The target is the Cupin 2 barrel domain-containing protein from Fimbriimonas ginsengisoli.

Target sequence: MTLLVWRPSEGIAEHVNEEMDVLVVGFAGEGLISIDDENHSVNAGQAILIPKGSKRSILALDGGFSHLNVHQRRKRLMPGLGTDSWKNRVLP

Starting minibinder sequence: SKGLSVKEAVELVSDIIRDMLEETGETLIFELGNKEFKIDSEESLRRFMEELAKYLRRAGFKDS

Modelled complex:
Amino acid sequence: MTLLVWRPSEGIAEHVNEEMDVLVVGFAGEGLISIDDENHSVNAGQAILIPKGSKRSILALDGGFSHLNVHQRRKRLMPGLGTDSWKNRVLP
Amino acid sequence: SKGLSVKEAVELVSDIIRDMLEETGETLIFELGNKEFKIDSEESLRRFMEELAKYLRRAGFKDS
């Protein structure tokens, strides 16, 4: 679990995490999160679950972006209903 | 807008994990520091949230 603070136009380059899902929780500013080439905007008080195996990147917009990454490990390969309902969904 | 306080962040994460538990019906496993937390109930969620709050405070976040 990691707290990250980005200046405008900074962020995390495109990569894949094969081991864990990441819940990205916005603390301040606005970030543009790309998941498998689809863009999602996350503000303070919003979150998005990024599934393991997805191609993702994070880009801080003009006000910068502060966020928390909370890692979730799935031990069982059980494609429950919940995994699809939370995939690439900005919360609330 | 202003950034989140420890309390606001903990409440947001708690609400999200609770929704995930209700939606999936499965035990969720989260990592915090070098510890692993199995969350399958309000009790285990509450314990995880207490540890998250401690982590954020140690990282320099304010309660308000």

All structures and binding effects described here are model predictions, and experiments might show something different.

## Variant 1: I16E

I16E is expected to hurt binding, so the starting design remains the incumbent. I16, in the binder's first helix, lies against target L23, W86 and L91. With glutamate there, the binder cannot be placed reliably, probably because burying a charge among these nonpolar side chains is costly.

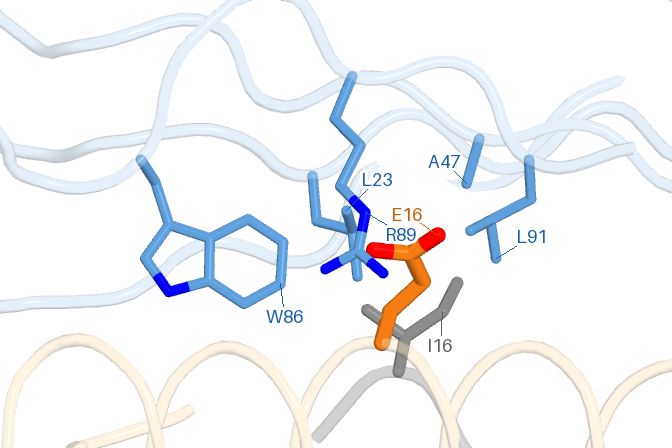
I16E, with the old side chain in gray, the new one in orange, and target L23, A47, W86, R89 and L91 in blue. These views use one predicted model apiece and draw its polar contacts as dashes; the text goes by what most predictions agree on, which may be fewer bonds.

## Variant 2: L4W and M20W

Together, L4W and M20W are expected to hurt, and neither is kept. Binder loop residue L4 forms a backbone hydrogen bond with target F27 and touches F27 and G45, while binder M20, in helix 1, meets target W86. The variant has no dependable pose. Tryptophan may be too bulky at either site.

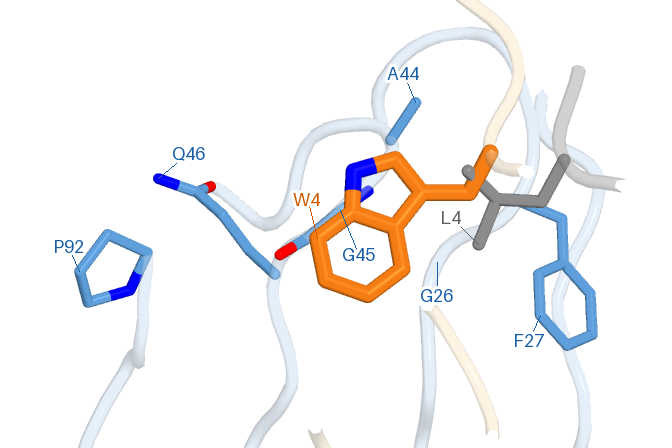
L4W beside target F27, A44, G45 and Q46.

## Variant 3: E31I

E31I is expected to make little difference, and the incumbent stays. In the binder's first strand, E31 contacts target M20 and forms a salt bridge with target R73. Isoleucine gives up both, but keeps the backbone hydrogen bond to target H71 and now rests against that residue. The salt bridge seems dispensable, or the new packing offsets its loss.

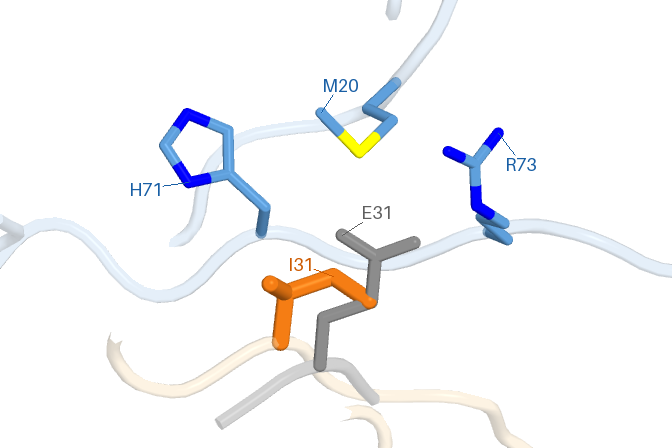
E31I with target M20, H71 and R73.

## Variant 4: L12F and G33D

The combination of L12F and G33D is expected to help, and it becomes the incumbent. In helix 1, L12 touches target V25 and G45; phenylalanine keeps these and reaches Q46, A47, R89 and L91. Binder loop position 33 makes no consistent target contact before or after, so the broad ring is the likelier contributor, although this pair cannot establish that.

The binder also shifts: its L4 gains target A44, its V13 gains target F27, and its D19 forms a salt bridge with target R89. Binder E23 leaves target S85 and W86, and binder I29 loses its backbone hydrogen bond to target R73.

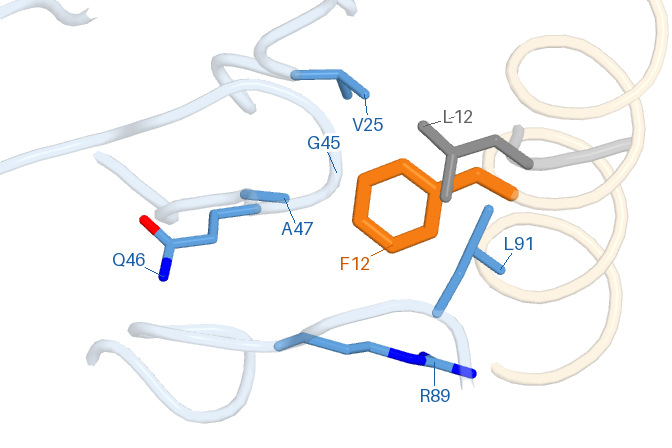
L12F among target V25, G45, Q46, A47, R89 and L91.

## Variant 5: L4N and M20W

L4N with M20W is expected to hurt greatly and is discarded. In the incumbent, binder L4 nestles against target F27, A44 and G45, and binder M20 now meets target L77 and M78. No reliable complex emerges for the variant. Asparagine may be too polar to replace leucine, but M20W, shared with variant 2, could account for both results.

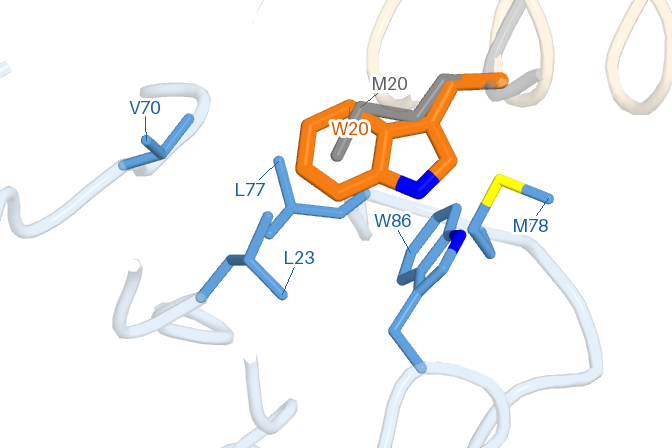
M20W, with the variant overlaid on the earlier design's pose, near target L23, V70, L77, M78 and W86.

## Variant 6: Y55R

On its own, Y55R is expected to hurt severely, leaving the incumbent in place. Y55, in the binder's second helix, leans on target L3, and the arginine variant cannot be positioned with confidence. A flexible, charged side chain is probably a poor substitute for an aromatic face against leucine.

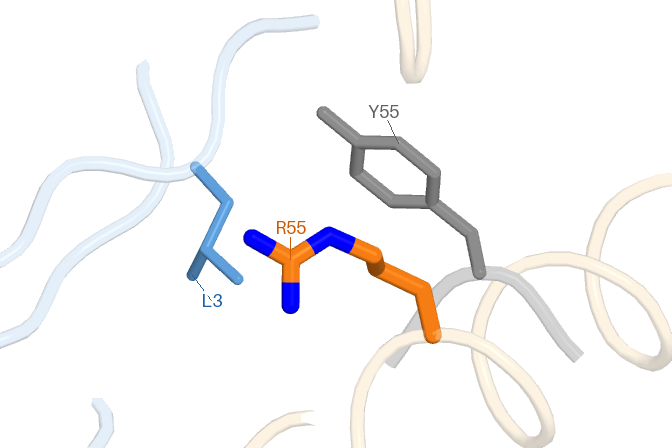
Y55R next to target L3.

## Variant 7: I29V and E31Y

The strand mutations I29V and E31Y are expected to hurt substantially and are dropped. The incumbent hydrogen-bonds through its backbone at both positions, I29 to target Q72 and E31 to target M1, whereas the variant's placement is uncertain. Both new residues normally suit strands and could make the same backbone bonds, so the contacts do not explain the loss.

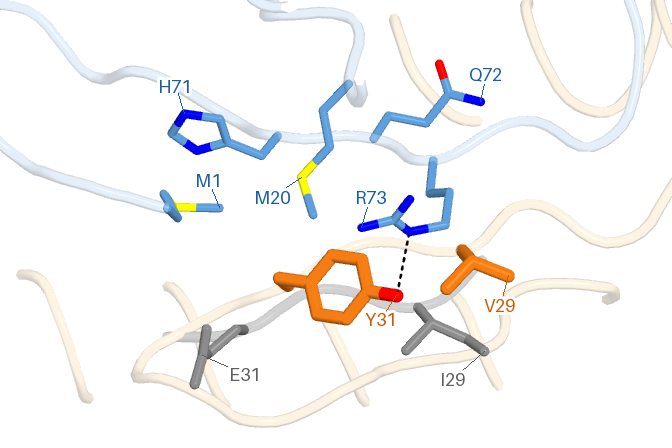
E31Y and I29V with target M1, M20, H71, Q72 and R73.

## Variant 8: E23D and Y55R

Pairing E23D with Y55R is expected to hurt greatly, so the incumbent stands. Binder E23, in helix 1, contacts target M78, while the shorter aspartate only grazes target W86. Binder R55 lacks the tyrosine's contact with target L3, and binder E26 switches its salt bridge from target K75 to R76. Given variant 6, Y55R may be sufficient to explain the result.

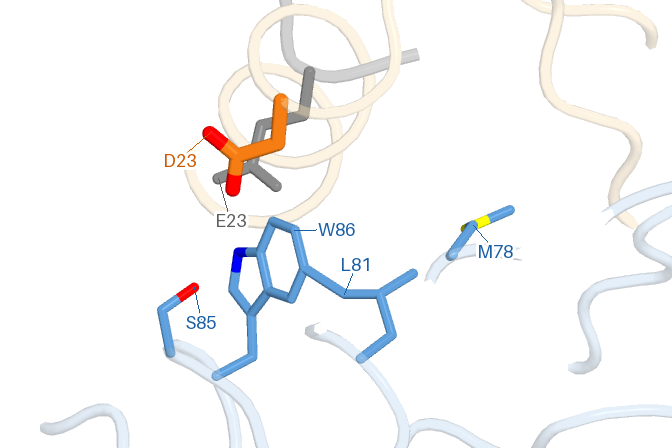
E23D near target M78, L81, S85 and W86.

## Variant 9: F12L and L28A

F12L and L28A are together expected to hurt badly and are not retained. Leucine at binder position 12 keeps target V25 and G45 but no longer reaches Q46, A47, R89 or L91. In strand 1, shortening L28 to alanine leaves only a glancing contact with target Q72. Both mutations remove packing, and either could be responsible.

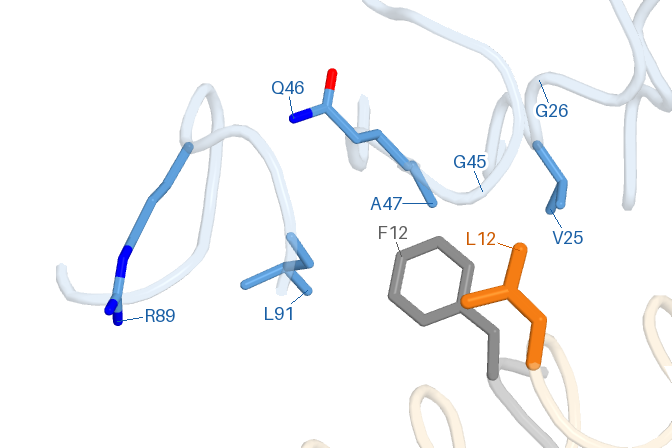
F12L with target V25, G45, Q46, A47, R89 and L91.

## Variant 10: K2P and F30V

The variant carrying K2P and F30V is expected to hurt binding severely and is set aside. Binder loop residue K2 shares a backbone hydrogen bond with target G29; proline, which has no amide hydrogen, loses it and merely brushes target F27 and A44. In strand 1, F30 covers target M1 and V70, whereas valine meets Q72 instead. The two effects cannot be separated.

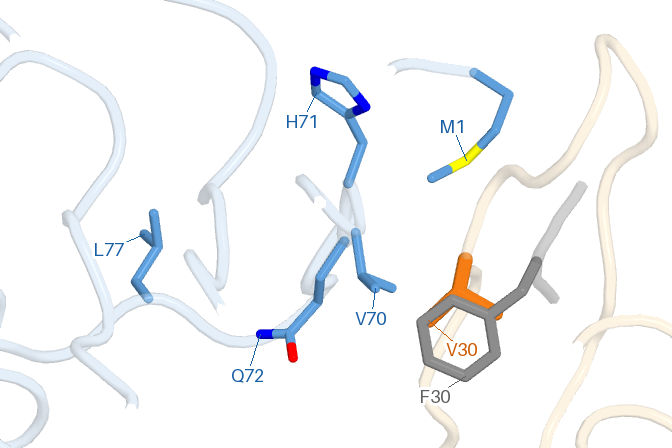
F30V beside target M1, V70, H71, Q72 and L77.

## Variant 11: T27P

T27P is expected to help and is carried into the new incumbent. In the binder loop leading to strand 1, threonine makes only marginal contact with target Q72. With proline, the backbone at this position hydrogen-bonds to target K75. The ring may restrain the loop in a shape that presents its carbonyl to the target.

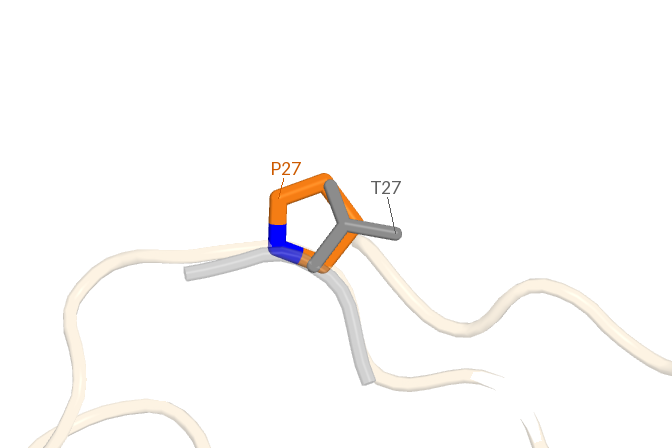
T27P, with no target residue near enough to be drawn.

## Variant 12: L4E and F30I

Introducing L4E and F30I is expected to hurt greatly, and both are rejected. Binder L4 sits against target F27, A44 and G45, and binder F30 against target M1, V70, H71 and Q72. The variant yields no trustworthy pose. A charge at the first site, the loss of a ring at the second, or both may be to blame.

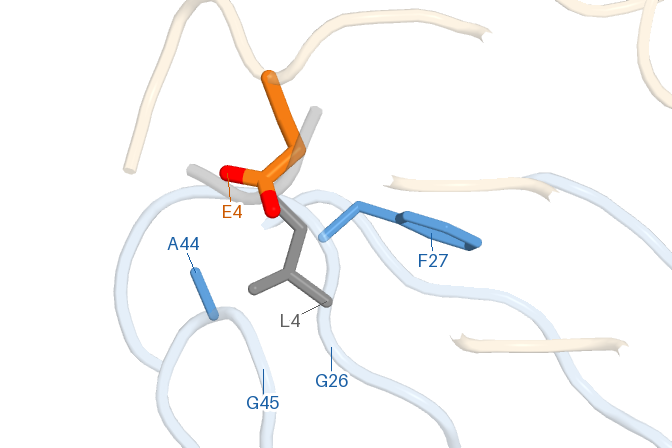
L4E near target G26, F27, A44 and G45.

## Variant 13: F12I

The single mutation F12I is expected to hurt substantially and is not adopted. Binder F12 spans target V25, G45, Q46, A47 and L91, of which isoleucine retains only G45. Binder L4, V13 and I16 also lose target A44, F27 and V25, respectively. The shorter, branched side chain apparently seats the helix less well, and new contacts with target M1 do not compensate.

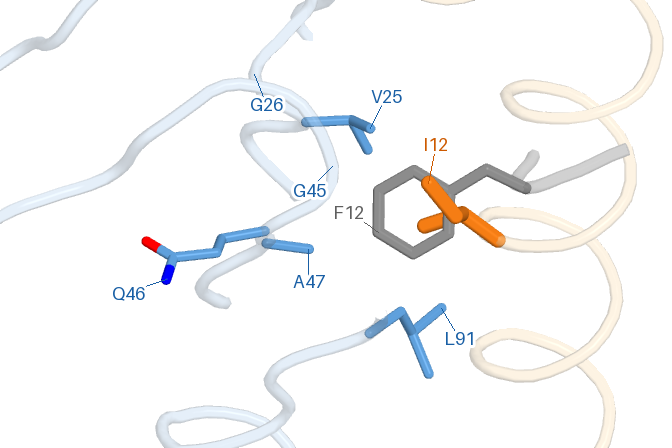
F12I among target V25, G45, Q46, A47 and L91.

## Variant 14: F12Q and E26S

F12Q combined with E26S is expected to hurt severely, and the incumbent is unchanged. Binder F12 packs broadly around target V25 and G45, while binder loop residue E26 scarcely reaches target K75. The variant cannot be placed reliably. Exchanging the ring for a polar amide is the more plausible cause, though E26S may contribute.

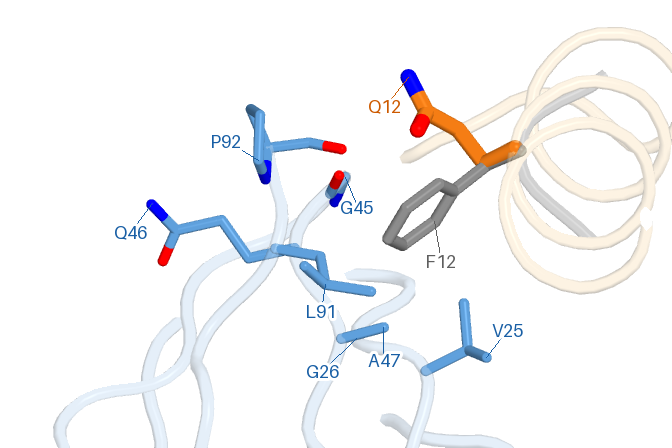
F12Q with target V25, G45, Q46, A47, L91 and P92.

## Variant 15: F12L

The reversion F12L is expected to hurt greatly, so phenylalanine stays. Leucine again touches only target V25 and G45, giving up Q46, A47 and L91. The pose shifts, and binder L4, V13 and I16 lose the same partners as in variant 13. Because binder D33 is still present, this variant isolates position 12 and supports crediting the ring for the gain in variant 4.

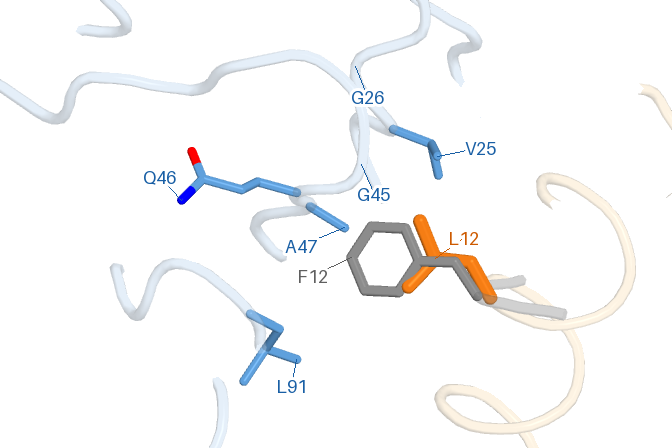
F12L beside target V25, G45, Q46, A47 and L91.

## Variant 16: G3P and D19A

G3P and D19A are jointly expected to help, and both enter the incumbent. Binder loop residue G3 only skims target F27, A28 and A44, whereas proline settles against A28. In helix 1, alanine keeps the contact of D19 with target W86 but forfeits the salt bridge to R89. Binder F12 also gains target P92. Proline may stiffen the loop, and alanine favors helices and suits a nonpolar neighbor, but neither mutation is tested alone.

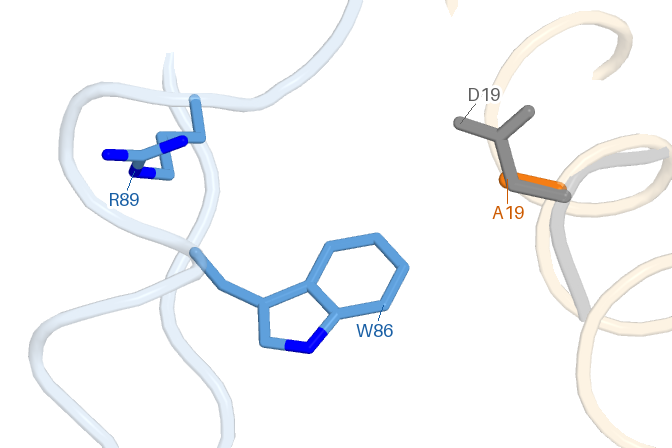
D19A next to target W86 and R89.

## Variant 17: I16E and F48A

I16E with F48A is expected to hurt badly and is discarded. Binder I16 lies against target L23, V25 and W86, and binder F48, in helix 2, against target M1. The variant has no well-defined placement. Burying glutamate is probably costly, as in variant 1, and removing the F48 ring may add to the penalty.

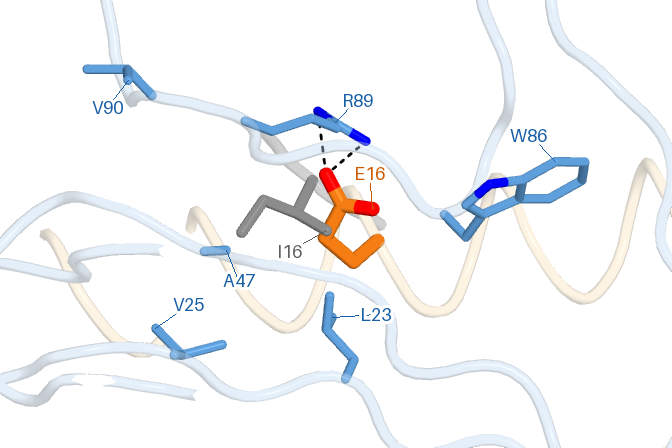
I16E near target L23, V25, A47 and W86.

## Variant 18: F48V and L56W

The helix 2 mutations F48V and L56W are expected to hurt severely, so neither is kept. Valine hardly reaches target M1, the partner of binder F48. Tryptophan preserves the contacts of binder L56 with target L3 and F27 and adds L68. However, binder P27 and I29 lose their hydrogen bonds to target K75 and Q72, suggesting that redistributing bulk disturbs the fit elsewhere.

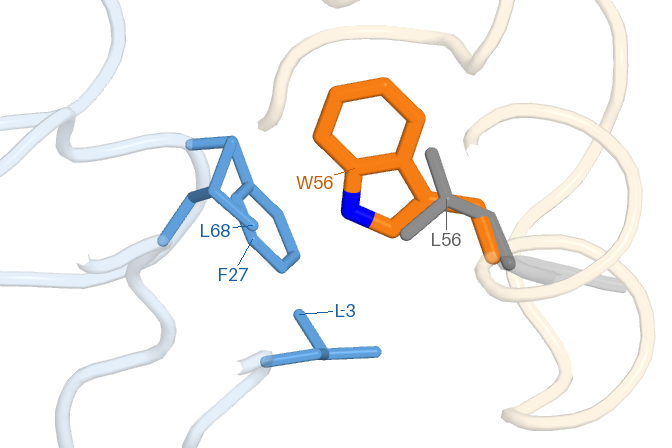
L56W with target L3, F27 and L68.

## Variant 19: I17M and F48Y

Combining I17M and F48Y is expected to hurt greatly, and the incumbent holds. Binder position 17, in helix 1, trades a faint contact with target M1 for one with V70, while Y48 still meets target M1. These local changes explain little. Elsewhere, binder V13, M20 and P27 lose target F27, M78 and K75, respectively, perhaps because the binder's own core packs differently.

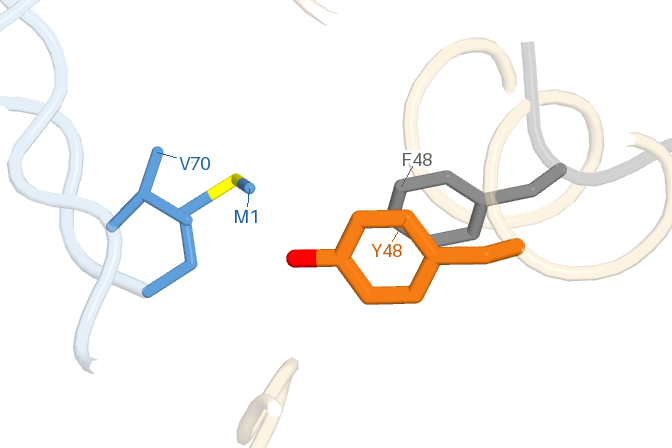
F48Y beside target M1 and V70.

## The resulting design

The best design is variant 16, which carries G3P, L12F, D19A, T27P and G33D. It is predicted to bind far better than the starting design, and its interface is modelled with confidence.

Final sequence: SKPLSVKEAVEFVSDIIRAMLEETGEPLIFELDNKEFKIDSEESLRRFMEELAKYLRRAGFKDS

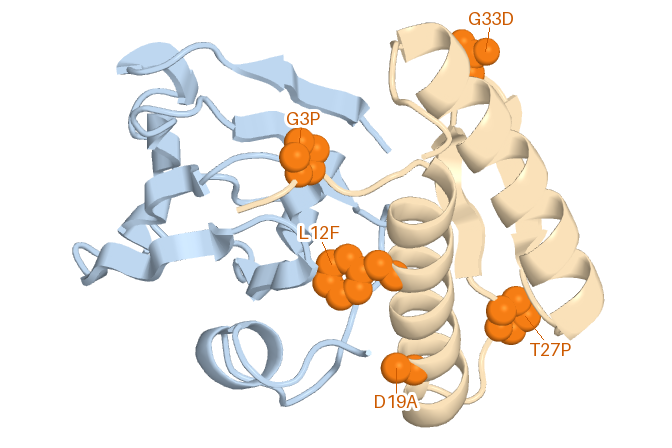
The whole final complex, with the target in pale blue, the binder in pale orange, and side chains that differ from the start as orange spheres.

## What the target wants from a binder

The predictions favor a largely nonpolar binding face. The clearest preference is for phenylalanine at binder position 12, spread across target V25, G45, Q46 and A47; leucine and isoleucine are much poorer there. Single mutations also support a hydrophobic residue at position 16, facing target L23, V25 and W86, and tyrosine over arginine at position 55, facing target L3. Paired mutations suggest, less directly, keeping binder L4 and L56 against target F27, binder F30 and F48 against target M1, and binder M20 against target L77 and M78.

Around this face, the predictions favor proline at binder position 27, whose backbone bonds to target K75, and the pairing of binder P3 and A19 against target A28 and W86. Backbone hydrogen bonds tie binder I29 and E31 to target Q72 and M1, while salt bridges from binder positions 19 and 31 appear expendable. The changes to avoid are glutamate at position 16, arginine at 55 and a smaller side chain at 12. On weaker evidence, the predictions also disfavor polar or oversized residues at position 4, tryptophan at 20 or 56, and replacing phenylalanine at 30 or 48.